# Fitting a minibinder to a DUF35 protein

A phenylalanine flanked by glycines sits in a loop of our target, a DUF35 domain-containing protein from Actinomycetota. Next to it run a strand edge and a largely hydrophobic sheet. We follow a 71-residue minibinder as it is mutated against this site. Every structure and every change in binding here comes from computation, and nothing has been measured.

Target: MNIKRPIPIADLDSVAWWSAVSRHEFVCARCSDCNVWRWPARAICGACGSMTWEWQELSGNGTIASWIVNRHGFGGAFPLPSTVVLVRLAEQDDLLLPGGWAGSADGVDLSVGLSVVVGFEDIESEGGDSDQAVLSWGPRHD

Starting binder: GYIEIVDSDGETLKIPFDTPDFKNLDKDARELFKKKGEEAKLALIALILYQNPGEYTVEEAEEIVDEFFNQ

Mutations always belong to the binder. Each design is built from and compared with the incumbent, the best design so far.

## 1. R30K, Q51M and E55K

Problem: Q51, in the binder's second helix, touches target F78, while R30 and E55 have no steady contact. What do R30K, Q51M and E55K do?

Solution: The design is predicted to bind more weakly and is dropped. It has no reliable pose, so contacts cannot explain the loss.

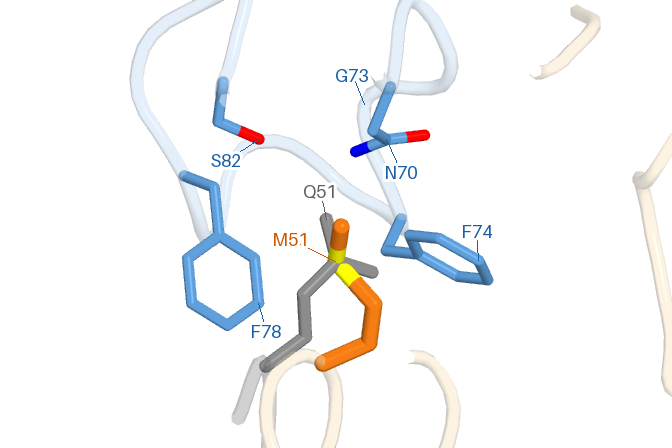
Q51M near target N70, F74 and F78, with the old side chain gray, the new one orange and the target's residues blue. Only one of the repeated predictions is pictured each time, with dashes for its possible hydrogen bonds; the text counts only contacts that most of the models share.

## 2. E60M

Problem: E60, in the third helix, has no lasting contact with the target. Does E60M matter?

Solution: Computed binding is essentially unchanged, and the incumbent stays. Methionine finds no partner either.

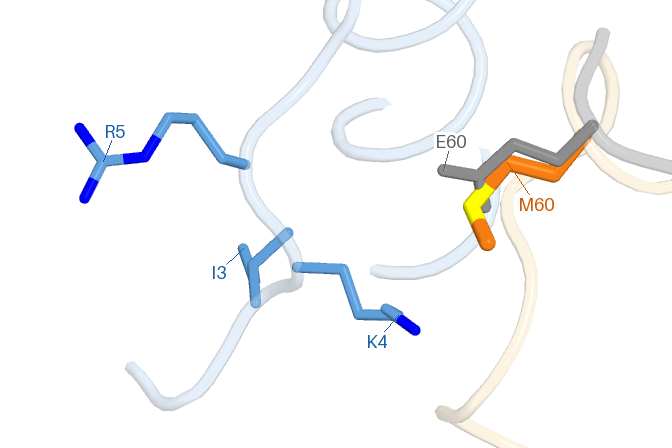
E60M near the target's I3, K4 and R5.

## 3. I5V and E55M

Problem: I5, in the first strand, rests on target I68, and loop residue E55 is unengaged. How do I5V and E55M fare?

Solution: The predicted effect is negative, so neither is kept. Valine may leave I68 less covered, but without a trustworthy pose either mutation could be responsible.

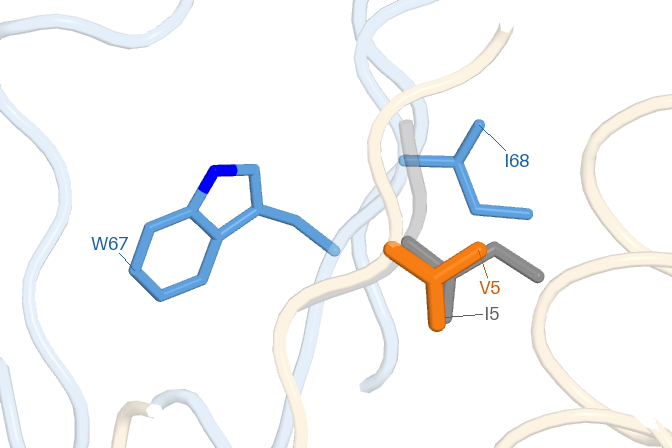
I5V beside target W67 and I68.

## 4. F17V and P20D

Problem: F17, in the second strand, leans on target H72 and F74. Loop residue P20 grazes both, plus G75. What follows from F17V and P20D?

Solution: The pair is expected to enhance affinity and becomes the incumbent. V17 keeps the packing and adds a backbone hydrogen bond to H72. D20 also bonds to H72 and settles against F74 and G75. Elsewhere, binder Y2 loses its H72 bond, while Y50 gains one to the backbone of target L135. A closer fit around the histidine loop may explain the gain.

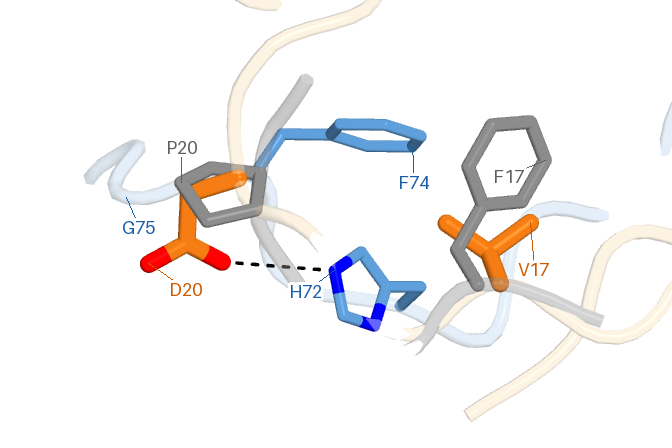
F17V and P20D with target H72, F74 and G75.

## 5. P53L and V58I

Problem: Loop residue P53 touches target I123, and V58, in the third helix, meets target S14, W18, W39 and P40. What about P53L and V58I?

Solution: Computed binding goes up, and both carry forward. L53 reaches target R5, P6, P8 and V134, while I58 stays on the tryptophans and P40. The larger side chains plausibly bury more nonpolar surface, although binder L49 and Y50 let go of W18.

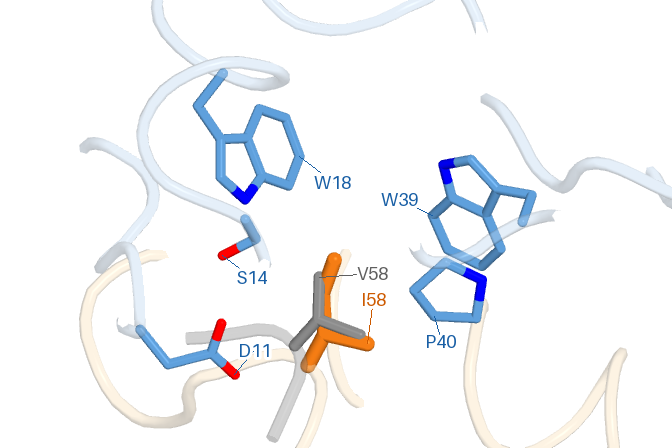
V58I among target S14, W18, W39 and P40.

## 6. D18E, A43I, L47F and E59S

Problem: In the second helix, A43 touches target I68, and L47 touches I68 and N70. E59 bonds through its backbone to target D11, bringing like charges together, and D18 is unengaged. What do D18E, A43I, L47F and E59S bring?

Solution: This design is predicted to bind more tightly and takes over. I43 spreads across target W67, I68 and V84 through L86, and F47 adds F74. S59 removes the charge conflict and adds a side-chain hydrogen bond to D11, while E18 merely brushes target H72. Fuller packing and less repulsion probably help, but no mutation is isolated.

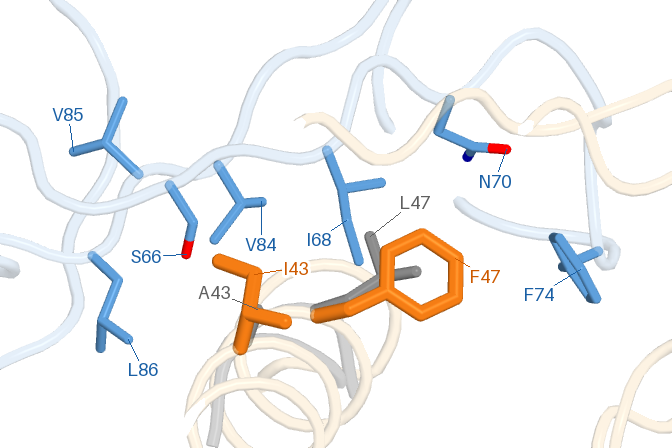
A43I and L47F with target I68, N70, F74 and V84 through L86.

## 7. L25M

Problem: Loop residue L25 makes no steady target contact. Does L25M change anything?

Solution: The predicted effect is neutral, so leucine stays. M25 does not engage the target either.

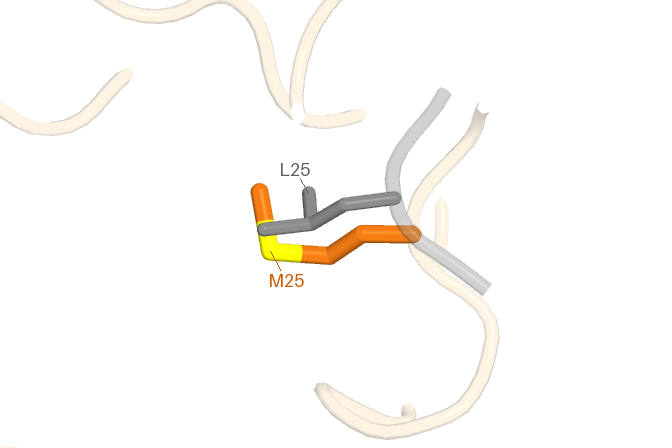
L25M, with no target residue close enough to draw.

## 8. L25M and L42P

Problem: L25 is unengaged, and L42, in the second helix, lies against target L86 and L96. What if L25M comes with L42P?

Solution: Computed binding rises, giving a new incumbent. P42 keeps both leucine contacts, M25 now reaches target F74, and binder V6 and I43 pick up target S66. Since L25M alone was neutral, proline probably matters, alone or with methionine. It often disturbs helices, but here may reseat this one.

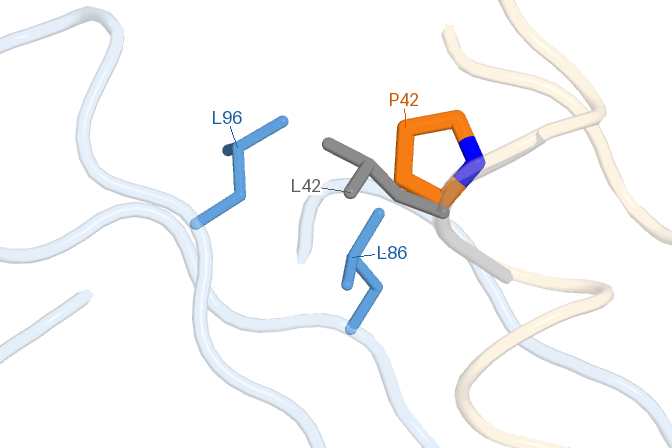
L42P against target L86 and L96.

## 9. N52F

Problem: N52, just past the second helix, has no steady partner. How does N52F do?

Solution: It is expected to enhance affinity and is kept. F52 lands on target F74, as does binder I3, while Q51 leaves target F78. Burying one aromatic ring against another is the likely benefit.

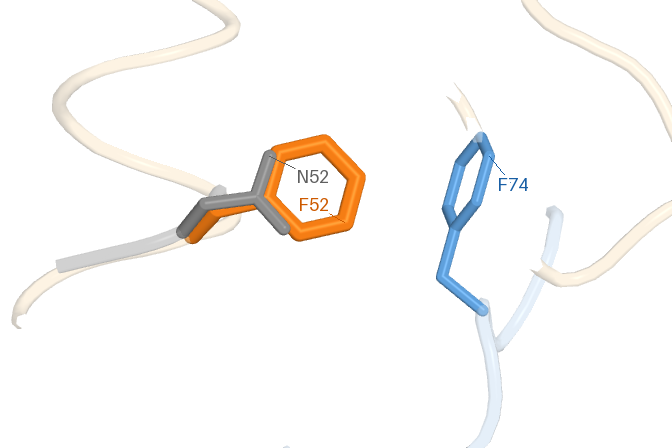
N52F next to target F74.

## 10. F22Y and E62D

Problem: Loop residue F22 rests on target F74, and E62, in the third helix, forms a salt bridge with target R42. What happens with F22Y and E62D?

Solution: These mutations are expected to reduce affinity and are discarded. Y22 only skims F74, D62 loses the bridge, and binder Y50 loses its bond to target L135. Aspartate may be too short, though tyrosine could share the blame.

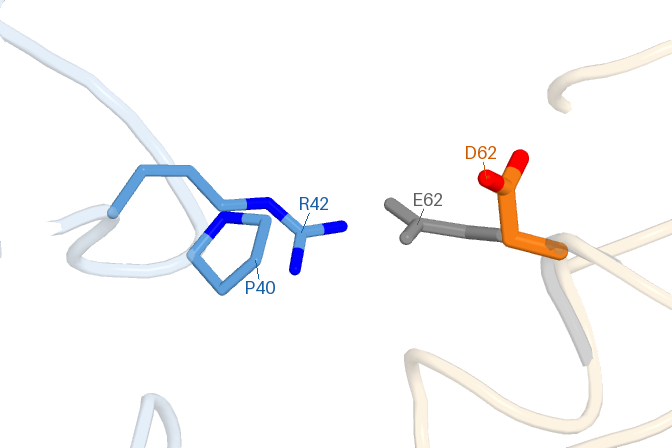
E62D near target P40 and R42.

## 11. I5M and I58F

Problem: I5 touches target I68, and I58 sits on target S14, W39 and P40. Do I5M and I58F make a difference?

Solution: Computed binding holds about level, and the incumbent remains. M5 keeps I68, F58 trades S14 for R42, and the binder loses hold of target S66. Both positions seem to tolerate other large hydrophobic residues.

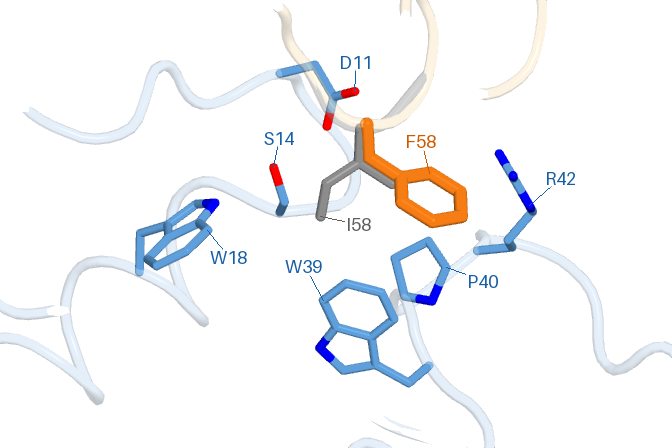
I58F among target S14, W39, P40 and R42.

## 12. E4I and E62Q

Problem: E4 pairs its backbone with target V69 and forms a salt bridge with R71. E62 has its own bridge to target R42. What comes of E4I and E62Q?

Solution: Predicted binding barely moves, and neither is adopted. I4 retains the backbone pairing, and Q62 hydrogen-bonds to R42. Both bridges go, suggesting that these charges are dispensable.

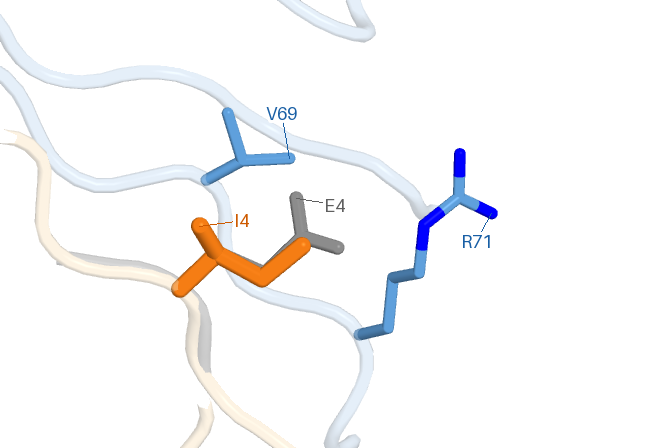
E4I beside target V69 and R71.

## 13. F22N, Y50N, E55P and Y56D

Problem: F22 touches target F74. Y50 covers target V84, P98 through G100 and V134, and bonds to L135. E55 and Y56 graze target I9. How do F22N, Y50N, E55P and Y56D fare?

Solution: The design is predicted to bind far more weakly and is rejected. No dependable pose emerges. Losing the broadly packed Y50 is a suspect, but two other aromatics disappear and a proline enters the loop.

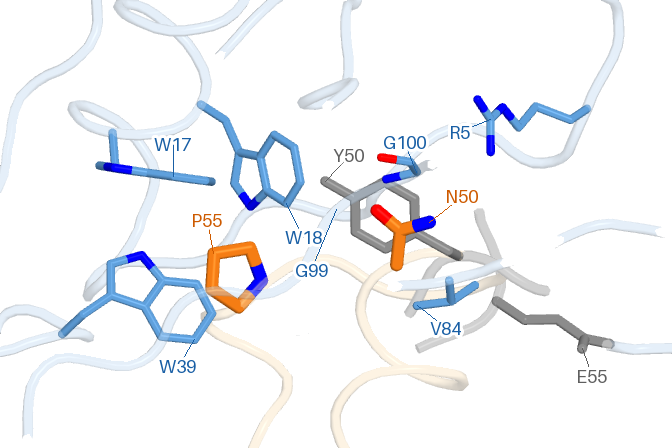
Y50N and E55P near target W18, V84, G99 and G100.

## 14. T19A, K27E and I48A

Problem: Loop residue T19 bonds through its backbone to target H72. Helical K27 and I48 have no steady contacts. What do T19A, K27E and I48A do?

Solution: The predicted effect is positive, and all three carry forward. A19 keeps the bond, while E27 and A48 stay unengaged. Binder G1 gains a bond to H72 and Q51 regains target F78, but D20 lets go of H72 and F74. These shifts offer no clear explanation.

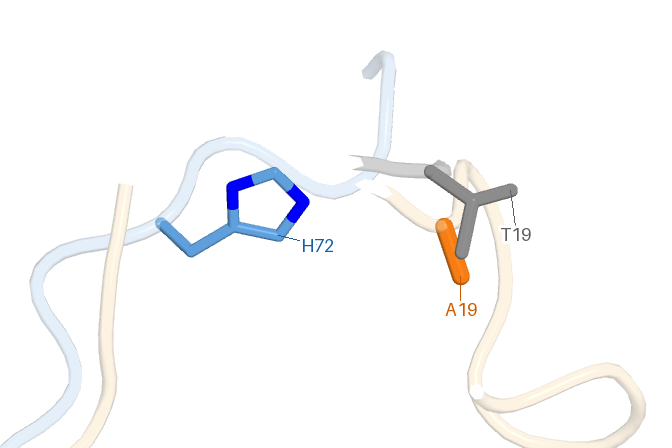
T19A beside target H72.

## 15. F52L and L53V

Problem: F52 lies on target F74, and L53 on target V134. What is the effect of F52L and L53V?

Solution: Computed binding goes down sharply, so the incumbent stands. L52 loses F74, and V53 only brushes target W18. The smaller side chains probably cannot reach their former partners.

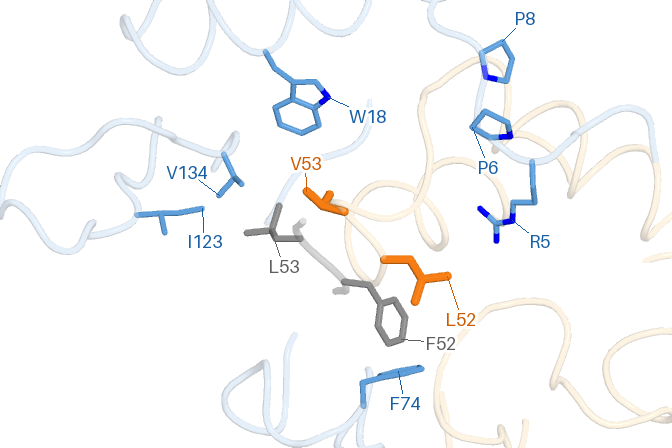
F52L and L53V with target W18, F74 and V134.

## 16. F52M

Problem: F52's ring meets target F74. What does F52M do alone?

Solution: It is predicted to bind more weakly and is set aside. Like asparagine and leucine, methionine makes no steady contact, suggesting that ring shape matters beyond hydrophobicity.

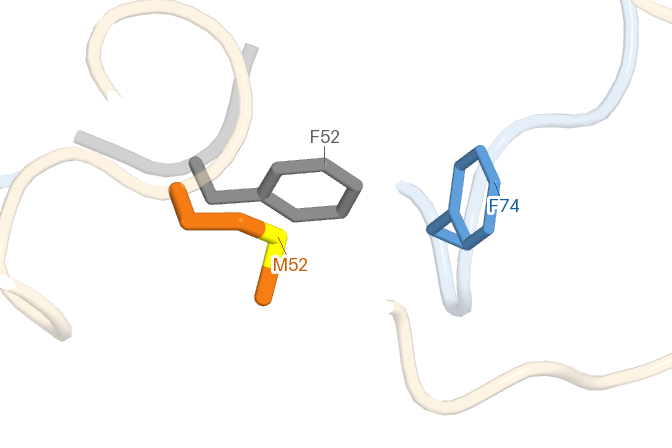
F52M near target F74.

## 17. I43F and G54F

Problem: I43 nestles against target S66 through I68, V85 and L86. Loop residue G54 pairs its backbone with target I7. What about I43F and G54F?

Solution: They are expected to reduce affinity greatly and are dropped. With no convincing pose, we can only guess that a ring overcrowds position 43 or that the loop needs glycine's flexibility.

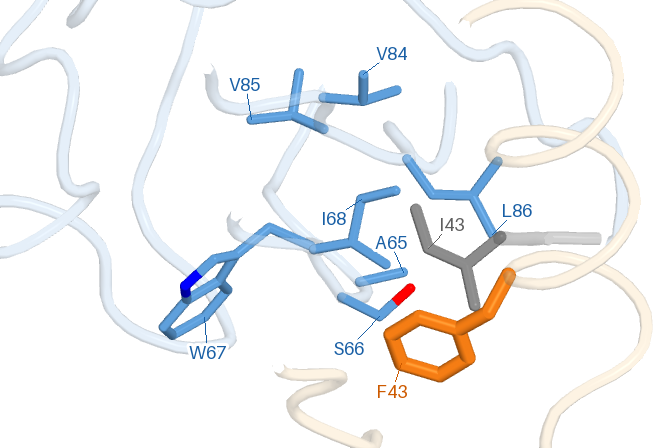
I43F among target S66, I68, V85 and L86.

## What the target wants

Design 14 is the overall best, with a confidently modelled interface and far tighter predicted binding than the start.

Final binder: GYIEIVDSDGETLKIPVEADDFKNMDEDARELFKKKGEEAKPILIAFALYQFLGEYTISEAEEIVDEFFNQ

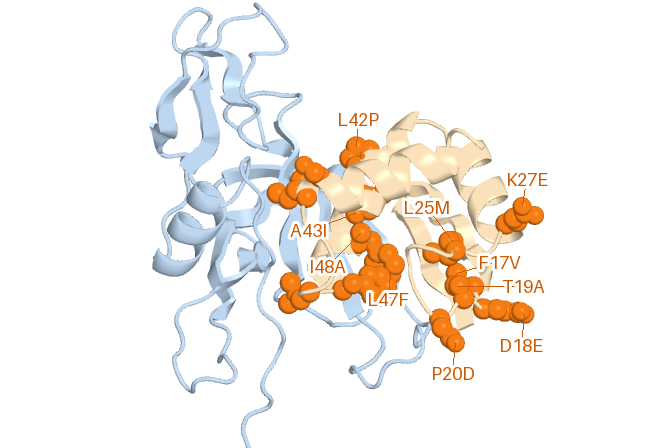
The final complex, with the target pale blue, the binder pale orange and the side chains that differ from the start as orange spheres.

The predictions favor a first strand that pairs through its backbone with target W67, V69 and R71, plus backbone bonds to H72 from binder positions 17 and 19. Target F74 suits hydrophobic neighbors, with the clearest case for an aromatic ring at 52.

Across the target's sheet, the favored binder has P42, a branched I43, aromatic F47 and Y50, and L53. Position 58 takes a sizeable hydrophobic residue against target W39 and P40. Small, neutral S59 suits target D11, and a long polar side chain at 62 reaches target R42.

Avoid giving up the ring at 52. On evidence from combined mutations, also be wary of shrinking 50, 53 or 62, putting an acid at 59, or adding bulk at 43 and 54. Treat E55 cautiously too, since every design that changes it lacks a reliable pose.